# Building a Minibinder Against NADH-Quinone Oxidoreductase Subunit C

The target is NADH-quinone oxidoreductase subunit C from a Nitrososphaeria archaeon.

Target sequence: MSEVWISKFYELKDVKISKEKNRIMIETSPDKIVETCRFITTKLGIHHLVTITGIDEGEKICIIYHFWGQHNFVNILVRIEKTNPRINSITNVVPGAIFYEAEVHDMLGVIFEGNSLMEGRLLLPDTYPSDLPPPLRKEANPEEIRRRMGLE

Starting binder sequence: DRRFKRFIKNFFDIFEELAEILKEKGENAKLNKLELLMELLELRIDKMSPEEALEFMLAVFMRIIFSSNFDEEEVEEFAEDAAMIGGEVIEEDE

Co-folded model of the target and the binder:
């Protein structure tokens, strides 16, 4: 029960914070993602980035940065426009994010500005057609992808 | 190499367990996407030497599991549950 460090989250401005048991959710705007992650790591001492996940919500892509520390999950959530899916990379603050960001890029087509892996593919095979949507987008059709790639 | 073969087997066993969960829940669209991701990953690995494939799979091992689900609530819960089960690995990395 570490109520003192939890109160420090309210020093973040213009964010929506909720807490349920050992899970803290912080929703912020995309332009504040780097400063929010810097606050989490430097002011709260939460250094473990577990993963980054992406969800296609139709009009927006939701990106969730899953941190662990102080016996809590601290999840930072941002939403970006699916038609212009760009956000600043957090690799300057959290170097371990580099591959997590590249995975979201491969699967959902998000561009993480400043990530050195944005020009290539981490998980997608080189033969994945560039004119098809990334495979975790809602518009991606698995049967069409298989047909175009000569799979079943 | 026996270590590489065991690691590959364990990796795919995790995917099979997730696939069984999705099948039991009747989540056929998500299951189809997971199977596609598995097929795409296999194509990527098949063009690598065993050493390259091992490094690749170690680098991205758990992240594929977290990103294969499209349901916002399930993604958060699975990511958090999987991280808690693998909490030893996460804390050892730091």
């Amino acid at each position: 029960m570490s109520e003192v460090w939890i109160s420090k989250f309210y020093e973040l401005k213009d964010v929506k914070i909720s807490k349920e048991k050992n899970r803290i959710m912080i929703e912020t705007s995309p332009d504040k993602i780097v400063e929010t992650c810097r606050f989490i790591t430097t002011k709260l001492g939460i250094h473990h980035l577990v993963t980054i996940t992406g969800i296609d919500e139709g009009e927006k892509i939701c990106i969730i940065y899953h941190f662990w520390g102080q016996h809590n999950f601290v999840n930072i959530l941002v939403r970006i426009e699916k038609t212009n899916p760009r956000i600043n990379s957090i690799t300057n603050v959290v170097p371990g994010a580099i591959f997590y960001e590249a995975e979201v890029h491969d699967m959902l087509g998000v561009i993480f500005e400043g990530n050195s892996l944005m020009e290539g593919r981490l998980l997608l095979p080189d033969t994945y057609p560039s004119d098809l949507p990334p495979p975790l987008r809602k518009e991606a059709n698995p049967e069409e992808i298989r047909r175009r790639m000569g799979l079943e | 190499d026996r270590r590489f073969k065991r690691f590959i087997k364990n990796f795919f066993d995790i995917f099979e367990e997730l696939a069984e969960i999705l099948k039991e829940k009747g989540e056929n669209a998500k299951l189809n996407k997971l199977e596609l991701l598995m097929e795409l990953l296999e194509l990527r690995i098949d063009k690598m030497s065993p050493e390259e494939a091992l490094e690749f799979m170690l680098a991205v091992f758990m992240r594929i599991i977290f990103s294969s689900n499209f349901d916002e609530e399930e993604v958060e819960e699975f990511a958090e549950d999987a991280a808690m089960i693998g909490g030893e690995v996460i804390e050892e990395d730091e």

Every structure described here is modelled, and every statement about binding is a prediction computed from the modelled interface, not a measurement.

Trial 1. The first substitutions are E91I/D93Y, both near the end of the binder's helix 4. They are expected to leave the complex with the target unchanged. In the starting design, E91 only grazes the target's W68 and D93 touches nothing on the target. After the change, neither I91 nor Y93 holds a steady contact. The likely reason is position: a larger nonpolar or aromatic side chain adds little where it does not reach the target. The starting design remains the current lead.

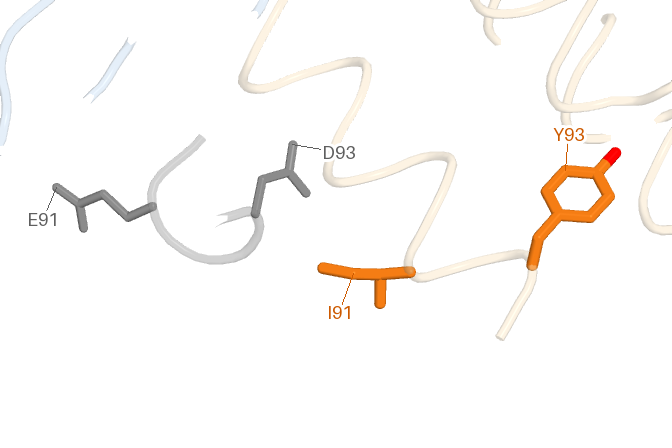
Close-up of E91I/D93Y, with the old side chains in gray and the new ones in orange; no target residue, which would be blue, is close enough to be drawn. Only one of the repeated predictions is pictured each time, with dashes for its possible hydrogen bonds; the description keeps to bonds found in a majority of the models.

Trial 2. The next substitution is R63Q, on helix 3 of the binder. The sequence containing R63Q is predicted to bind the target more tightly. R63 packs on the target's Y100 and E103 and forms a salt bridge with E103. Q63 gives that up, packs instead on target residues T53, G54 and L136, and hydrogen-bonds to the backbone of G54. Nearby, the binder's F66 now packs on T53. A neutral, polar side chain probably suits this stretch of exposed backbone better than a charged one, even at the cost of a salt bridge. R63Q is carried forward.

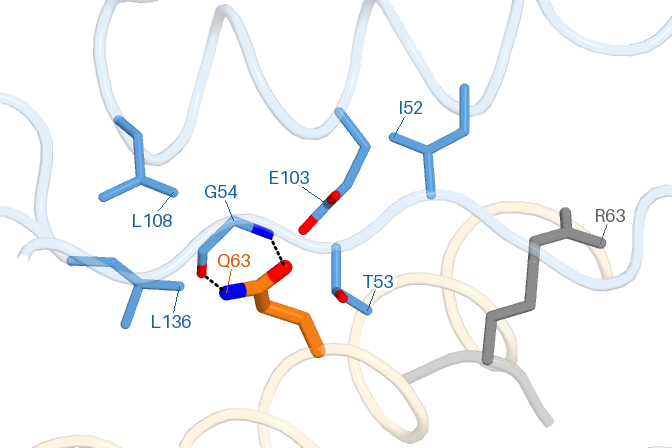
Close-up of R63Q, with target residues I52, T53, G54, E103, L108 and L136.

Trial 3. E35D/L36I alters two neighbors on helix 2. Carrying this pair, the complex with the target appears less stable than the current lead. E35 lies at the edge of the site, just brushing the target's R146, while L36 packs on P142, I145 and R146. The variant's modelled pose is too uncertain for its new contacts to be read. Isoleucine is as greasy as leucine and similar in size, so polarity cannot explain the loss; a difference in side-chain shape may matter, but the contacts do not settle it. The lead stays as it was.

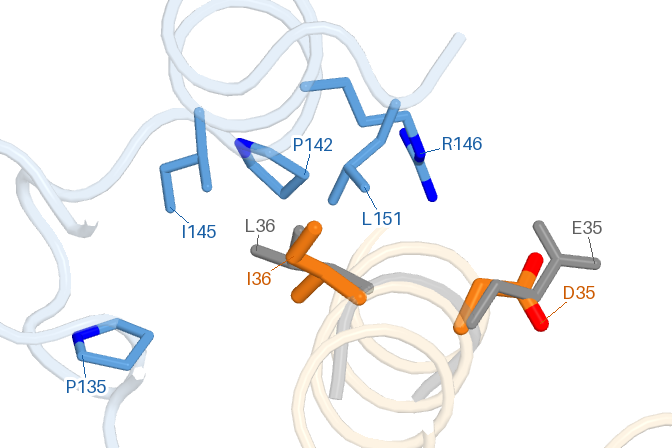
Close-up of E35D/L36I, with target residues P135, P142, I145, R146 and L151.

Trial 4. E35W/M62L returns to position 35 and adds a change on helix 3. The double mutant should bind the target just as the current lead does, according to the prediction. W35 touches the target's R146 as lightly as E35 did, and L62 packs on T51 just as M62 did. Swapping one nonpolar side chain for another at position 62 seems to preserve its role, while the large ring at position 35 finds no new partner. Neither substitution is kept.

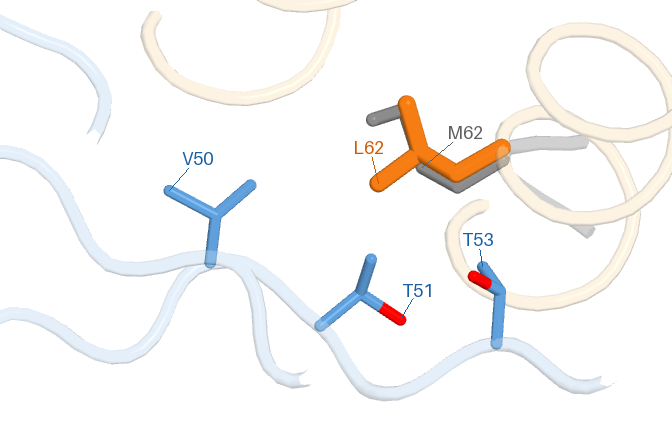
Close-up of M62L, with target residues V50, T51 and T53.

Trial 5. E39Y/F56I changes one residue on helix 2 and one on helix 3. The predicted outcome for engagement of the target is a large loss. E39 packs on the target's R146 and pairs with it in a salt bridge; F56 packs on L123. The new pose cannot be trusted in detail, so the replacements' contacts are unknown. Tyrosine carries no negative charge to offer R146, which plausibly contributes, but the two changes came together and the blame cannot be divided. The lead is unchanged.

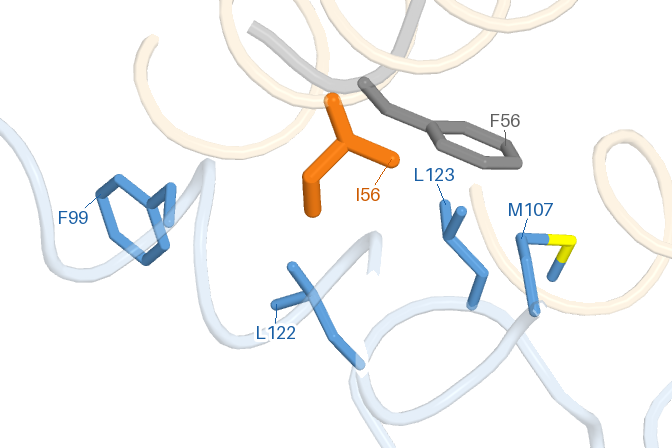
Close-up of F56I, with target residues F99, M107, L122 and L123.

Trial 6. A83K places a long, positively charged side chain on helix 4. Incorporating it is predicted not to alter affinity. In the current lead, A83 has no steady contact with the target, and K83 has none either. The added length and charge apparently go unused in this setting. The lead keeps its alanine.

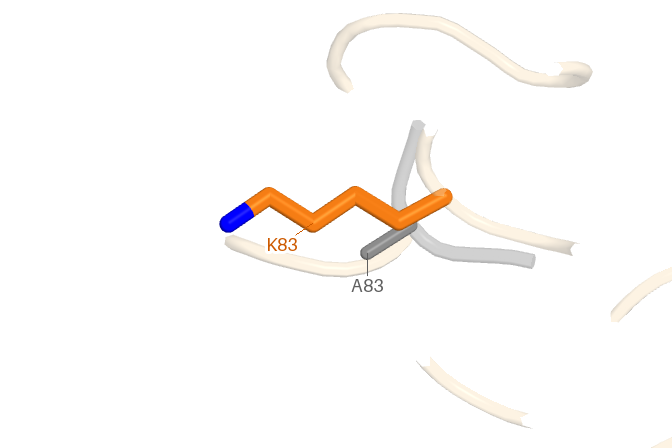
Close-up of A83K, with no target residue near enough to be drawn.

Trial 7. N32Q/L43V makes two modest changes on helix 2. The pair is expected to leave the complex with the target unchanged. N32 packs on the target's P142 and hydrogen-bonds to E143 and R146; Q32 merely skims P142 and R146. V43 still packs on P125 and L151, as L43 did. Elsewhere, the binder's K33 gains a hydrogen bond to the backbone of A140, and R44 gains one to the backbone of L123. These gains may offset what N32 gave up. The substitutions are set aside.

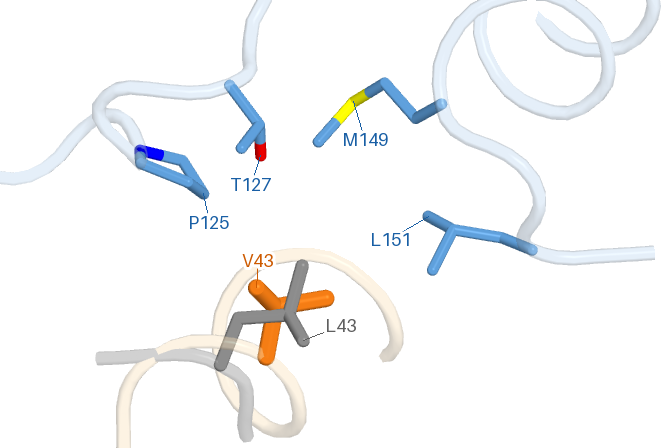
Close-up of L43V, with target residues P125, T127, M149 and L151.

Trial 8. F56G/E76N/A79M combines one change on helix 3 with two on helix 4. The sequence containing all three is predicted to bind the target more tightly. F56 packs on the target's L123, whereas G56 hardly meets it. E76 lightly touches N22, and N76 lightly touches F73. A79 makes no steady contact, but M79 packs on V50. The new nonpolar contact from methionine is a plausible contributor, though the trial cannot separate it from the other two changes. All three are carried forward.

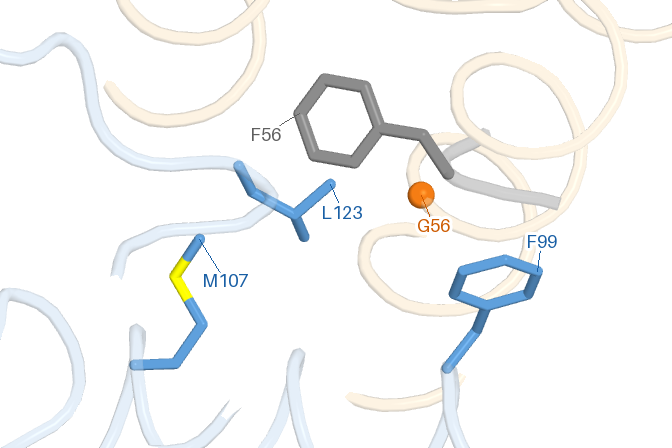
Close-up of F56G, with target residues F99, M107 and L123.

Trial 9. K33T/M79N shortens a lysine on helix 2 and replaces the recently added methionine on helix 4. Carrying the pair, the complex with the target appears, by prediction, as stable as the current lead. K33 packs on the target's L136 and P142 and hydrogen-bonds to the backbone of R137; the shorter T33 only grazes L136 and P142. M79 packs on V50, while N79 packs on F73 instead. The binder's L40 also loses its packing on P135. The contacts do not explain why these losses cost nothing overall. The lead retains K33 and M79.

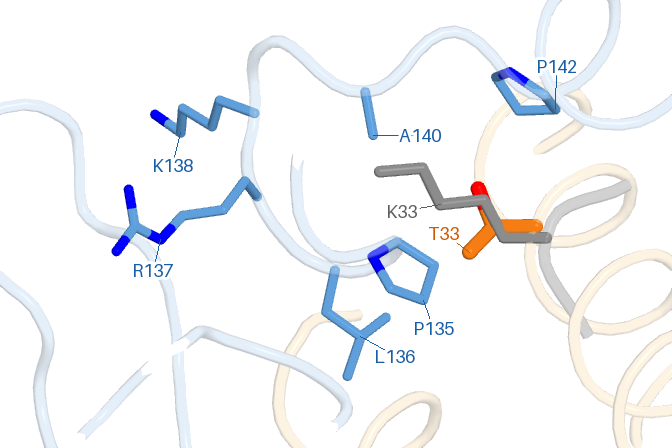
Close-up of K33T, with target residues P135, L136, R137, K138, A140 and P142.

Trial 10. G86Q gives helix 4 a polar side chain where it had none. The mutant should bind the target just as the current lead does, by prediction. G86 has no steady contact with the target; Q86 forms a hydrogen bond to Y100. One extra polar contact is evidently not enough to shift the prediction, perhaps because its benefit is small or offset elsewhere. G86 stays.

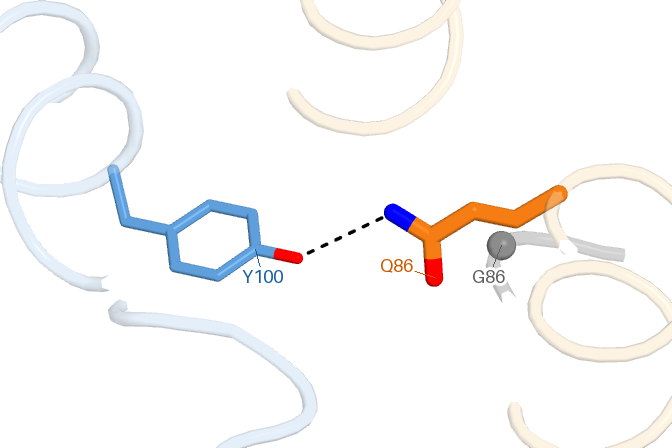
Close-up of G86Q, with target residue Y100.

Trial 11. R44K/V75K introduces lysine on helix 2 and on helix 4. The predicted outcome for engagement of the target is an improvement. R44 packs on the target's L123 and P125, hydrogen-bonds to the backbone of R121 and L122, and forms a salt bridge with D126. K44 keeps that salt bridge and both backbone partners, adds the backbone of L124, and packs on L122 and L123. V75 had brushed R23; K75 has no steady contact. Lysine preserves the positive charge facing D126, which probably helps position 44 keep its role, but the gain belongs to the pair. Both substitutions are carried forward.

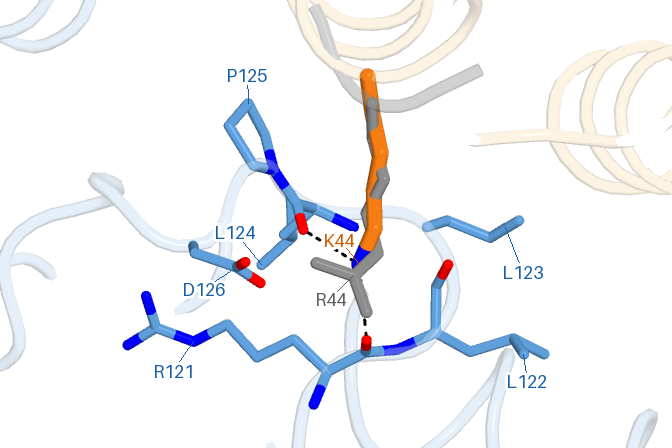
Close-up of R44K, with target residues R121, L122, L123, L124, P125 and D126.

Trial 12. L37K/A59H/E92Y touches helices 2, 3 and 4. Incorporating all three is predicted to reduce affinity sharply. L37 packs on the target's M107, P135 and L136, a largely nonpolar surface; A59 packs on E103; E92 has no steady contact. The variant yields no pose reliable enough to show what replaces them. Placing a charged lysine among nonpolar neighbors is a likely source of trouble, though the bulkier H59 could also contribute. The lead is unchanged.

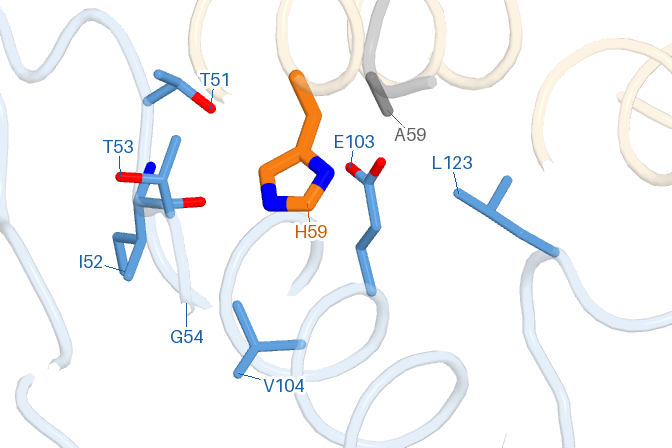
Close-up of A59H, with target residues T51, I52, T53, G54, E103, V104 and L123.

Trial 13. E73D/A83K pairs a shorter acid on helix 4 with the lysine seen in Trial 6. The pair is expected to strengthen the complex with the target. E73 forms a salt bridge with the target's K21; D73 bridges both K21 and R23. A83 barely meets V50, but K83 now packs on V50, W68 and F73. The binder's N76 loses a hydrogen bond to R23. The extra charge pairing and lysine's greater reach both plausibly help, but their shares are unknown. Both substitutions are carried forward.

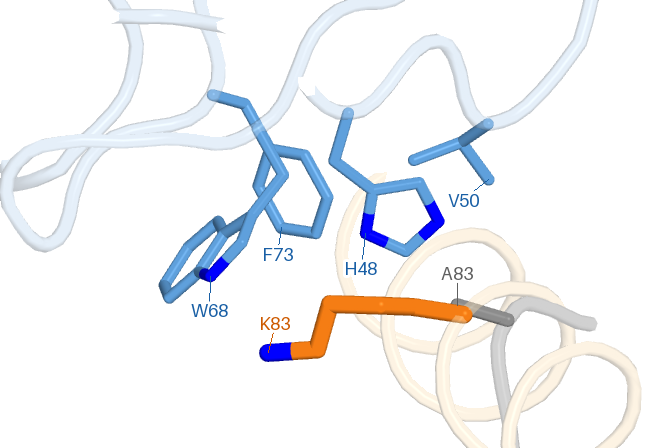
Close-up of A83K, with target residues H48, V50, W68 and F73.

Trial 14. L40D/A59Q changes helix 2 and helix 3. The sequence containing the pair is predicted to bind the target far more loosely. L40 packs on the target's P125, Y128 and M149, and A59 packs on E103. No dependable pose emerges for the variant. A negative charge is a poor match for the mostly nonpolar surroundings of L40, which probably matters, but A59Q may share the blame. The lead keeps L40 and A59.

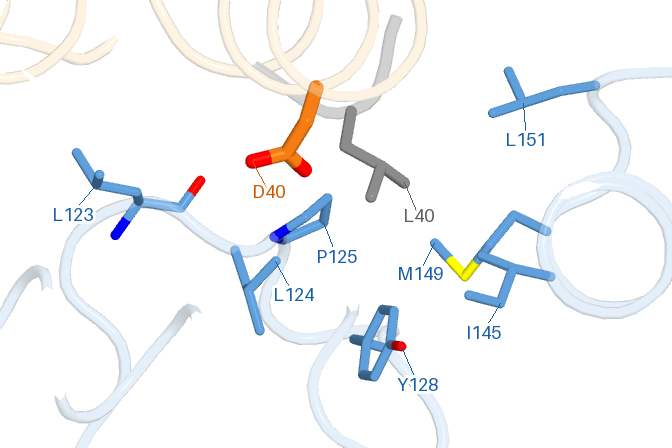
Close-up of L40D, with target residues L123, L124, P125, Y128, I145, M149 and L151.

Trial 15. G86Q is tried again, now on the improved lead. Carrying it, the complex with the target appears, by prediction, as stable as the current lead. G86 still has no steady contact. Q86 packs on the target's V50 and hydrogen-bonds to H48, Y100 and the backbone of V50. Even this fuller set of contacts brings no predicted gain, and the contacts alone do not say why. G86 stays.

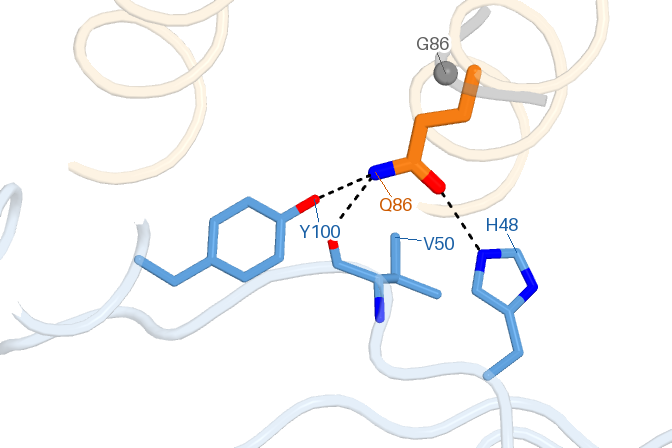
Close-up of G86Q, with target residues H48, V50 and Y100.

The overall best is the lead established in Trial 13. It carries R63Q, F56G, E76N, A79M, R44K, V75K, E73D and A83K, and is predicted to bind far better than the starting design.

Final binder sequence: DRRFKRFIKNFFDIFEELAEILKEKGENAKLNKLELLMELLELKIDKMSPEEALEGMLAVFMQIIFSSNFDEDEKNEFMEDAKMIGGEVIEEDE

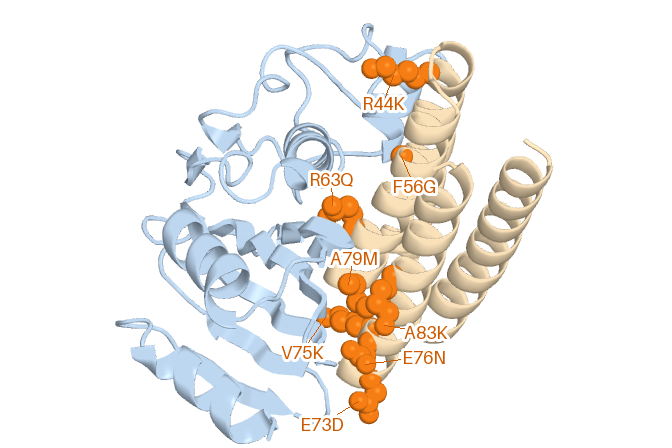
The whole final complex, with the target in pale blue, the binder in pale orange, and side chains that differ from the start shown as orange spheres.

What this target wants from a binder, as the predictions favor it, begins with a nonpolar face on helix 2. L36, L37, L40 and L43 meet target residues including P125, Y128, P135, L136, P142, I145, M149 and L151. Charge at 37 or 40 is best avoided, although both tests included other changes. Position 43 appears to tolerate valine, and leucine looks the safer choice at 36.

Around that face, charges should match their partners. An acid at 39 can pair with the target's R146, a positive side chain at 44 with D126, and an acid at 73 with K21 and R23. Position 63 gives the clearest single lesson: neutral, polar glutamine is favored over arginine beside the target's T53 and G54.

On helix 4, longer side chains at 79 and 83 can cover V50 and F73, but their value depends on context: K83 alone brought nothing earlier, and N79 with T33 was no worse than M79 with K33. A large side chain at 56 seems dispensable, since glycine was accepted within a winning combination. Small A59 is worth keeping, as both replacements appeared in strongly weakened variants, though never alone. Finally, new contacts are not a goal in themselves: Q86 gained several without any predicted benefit.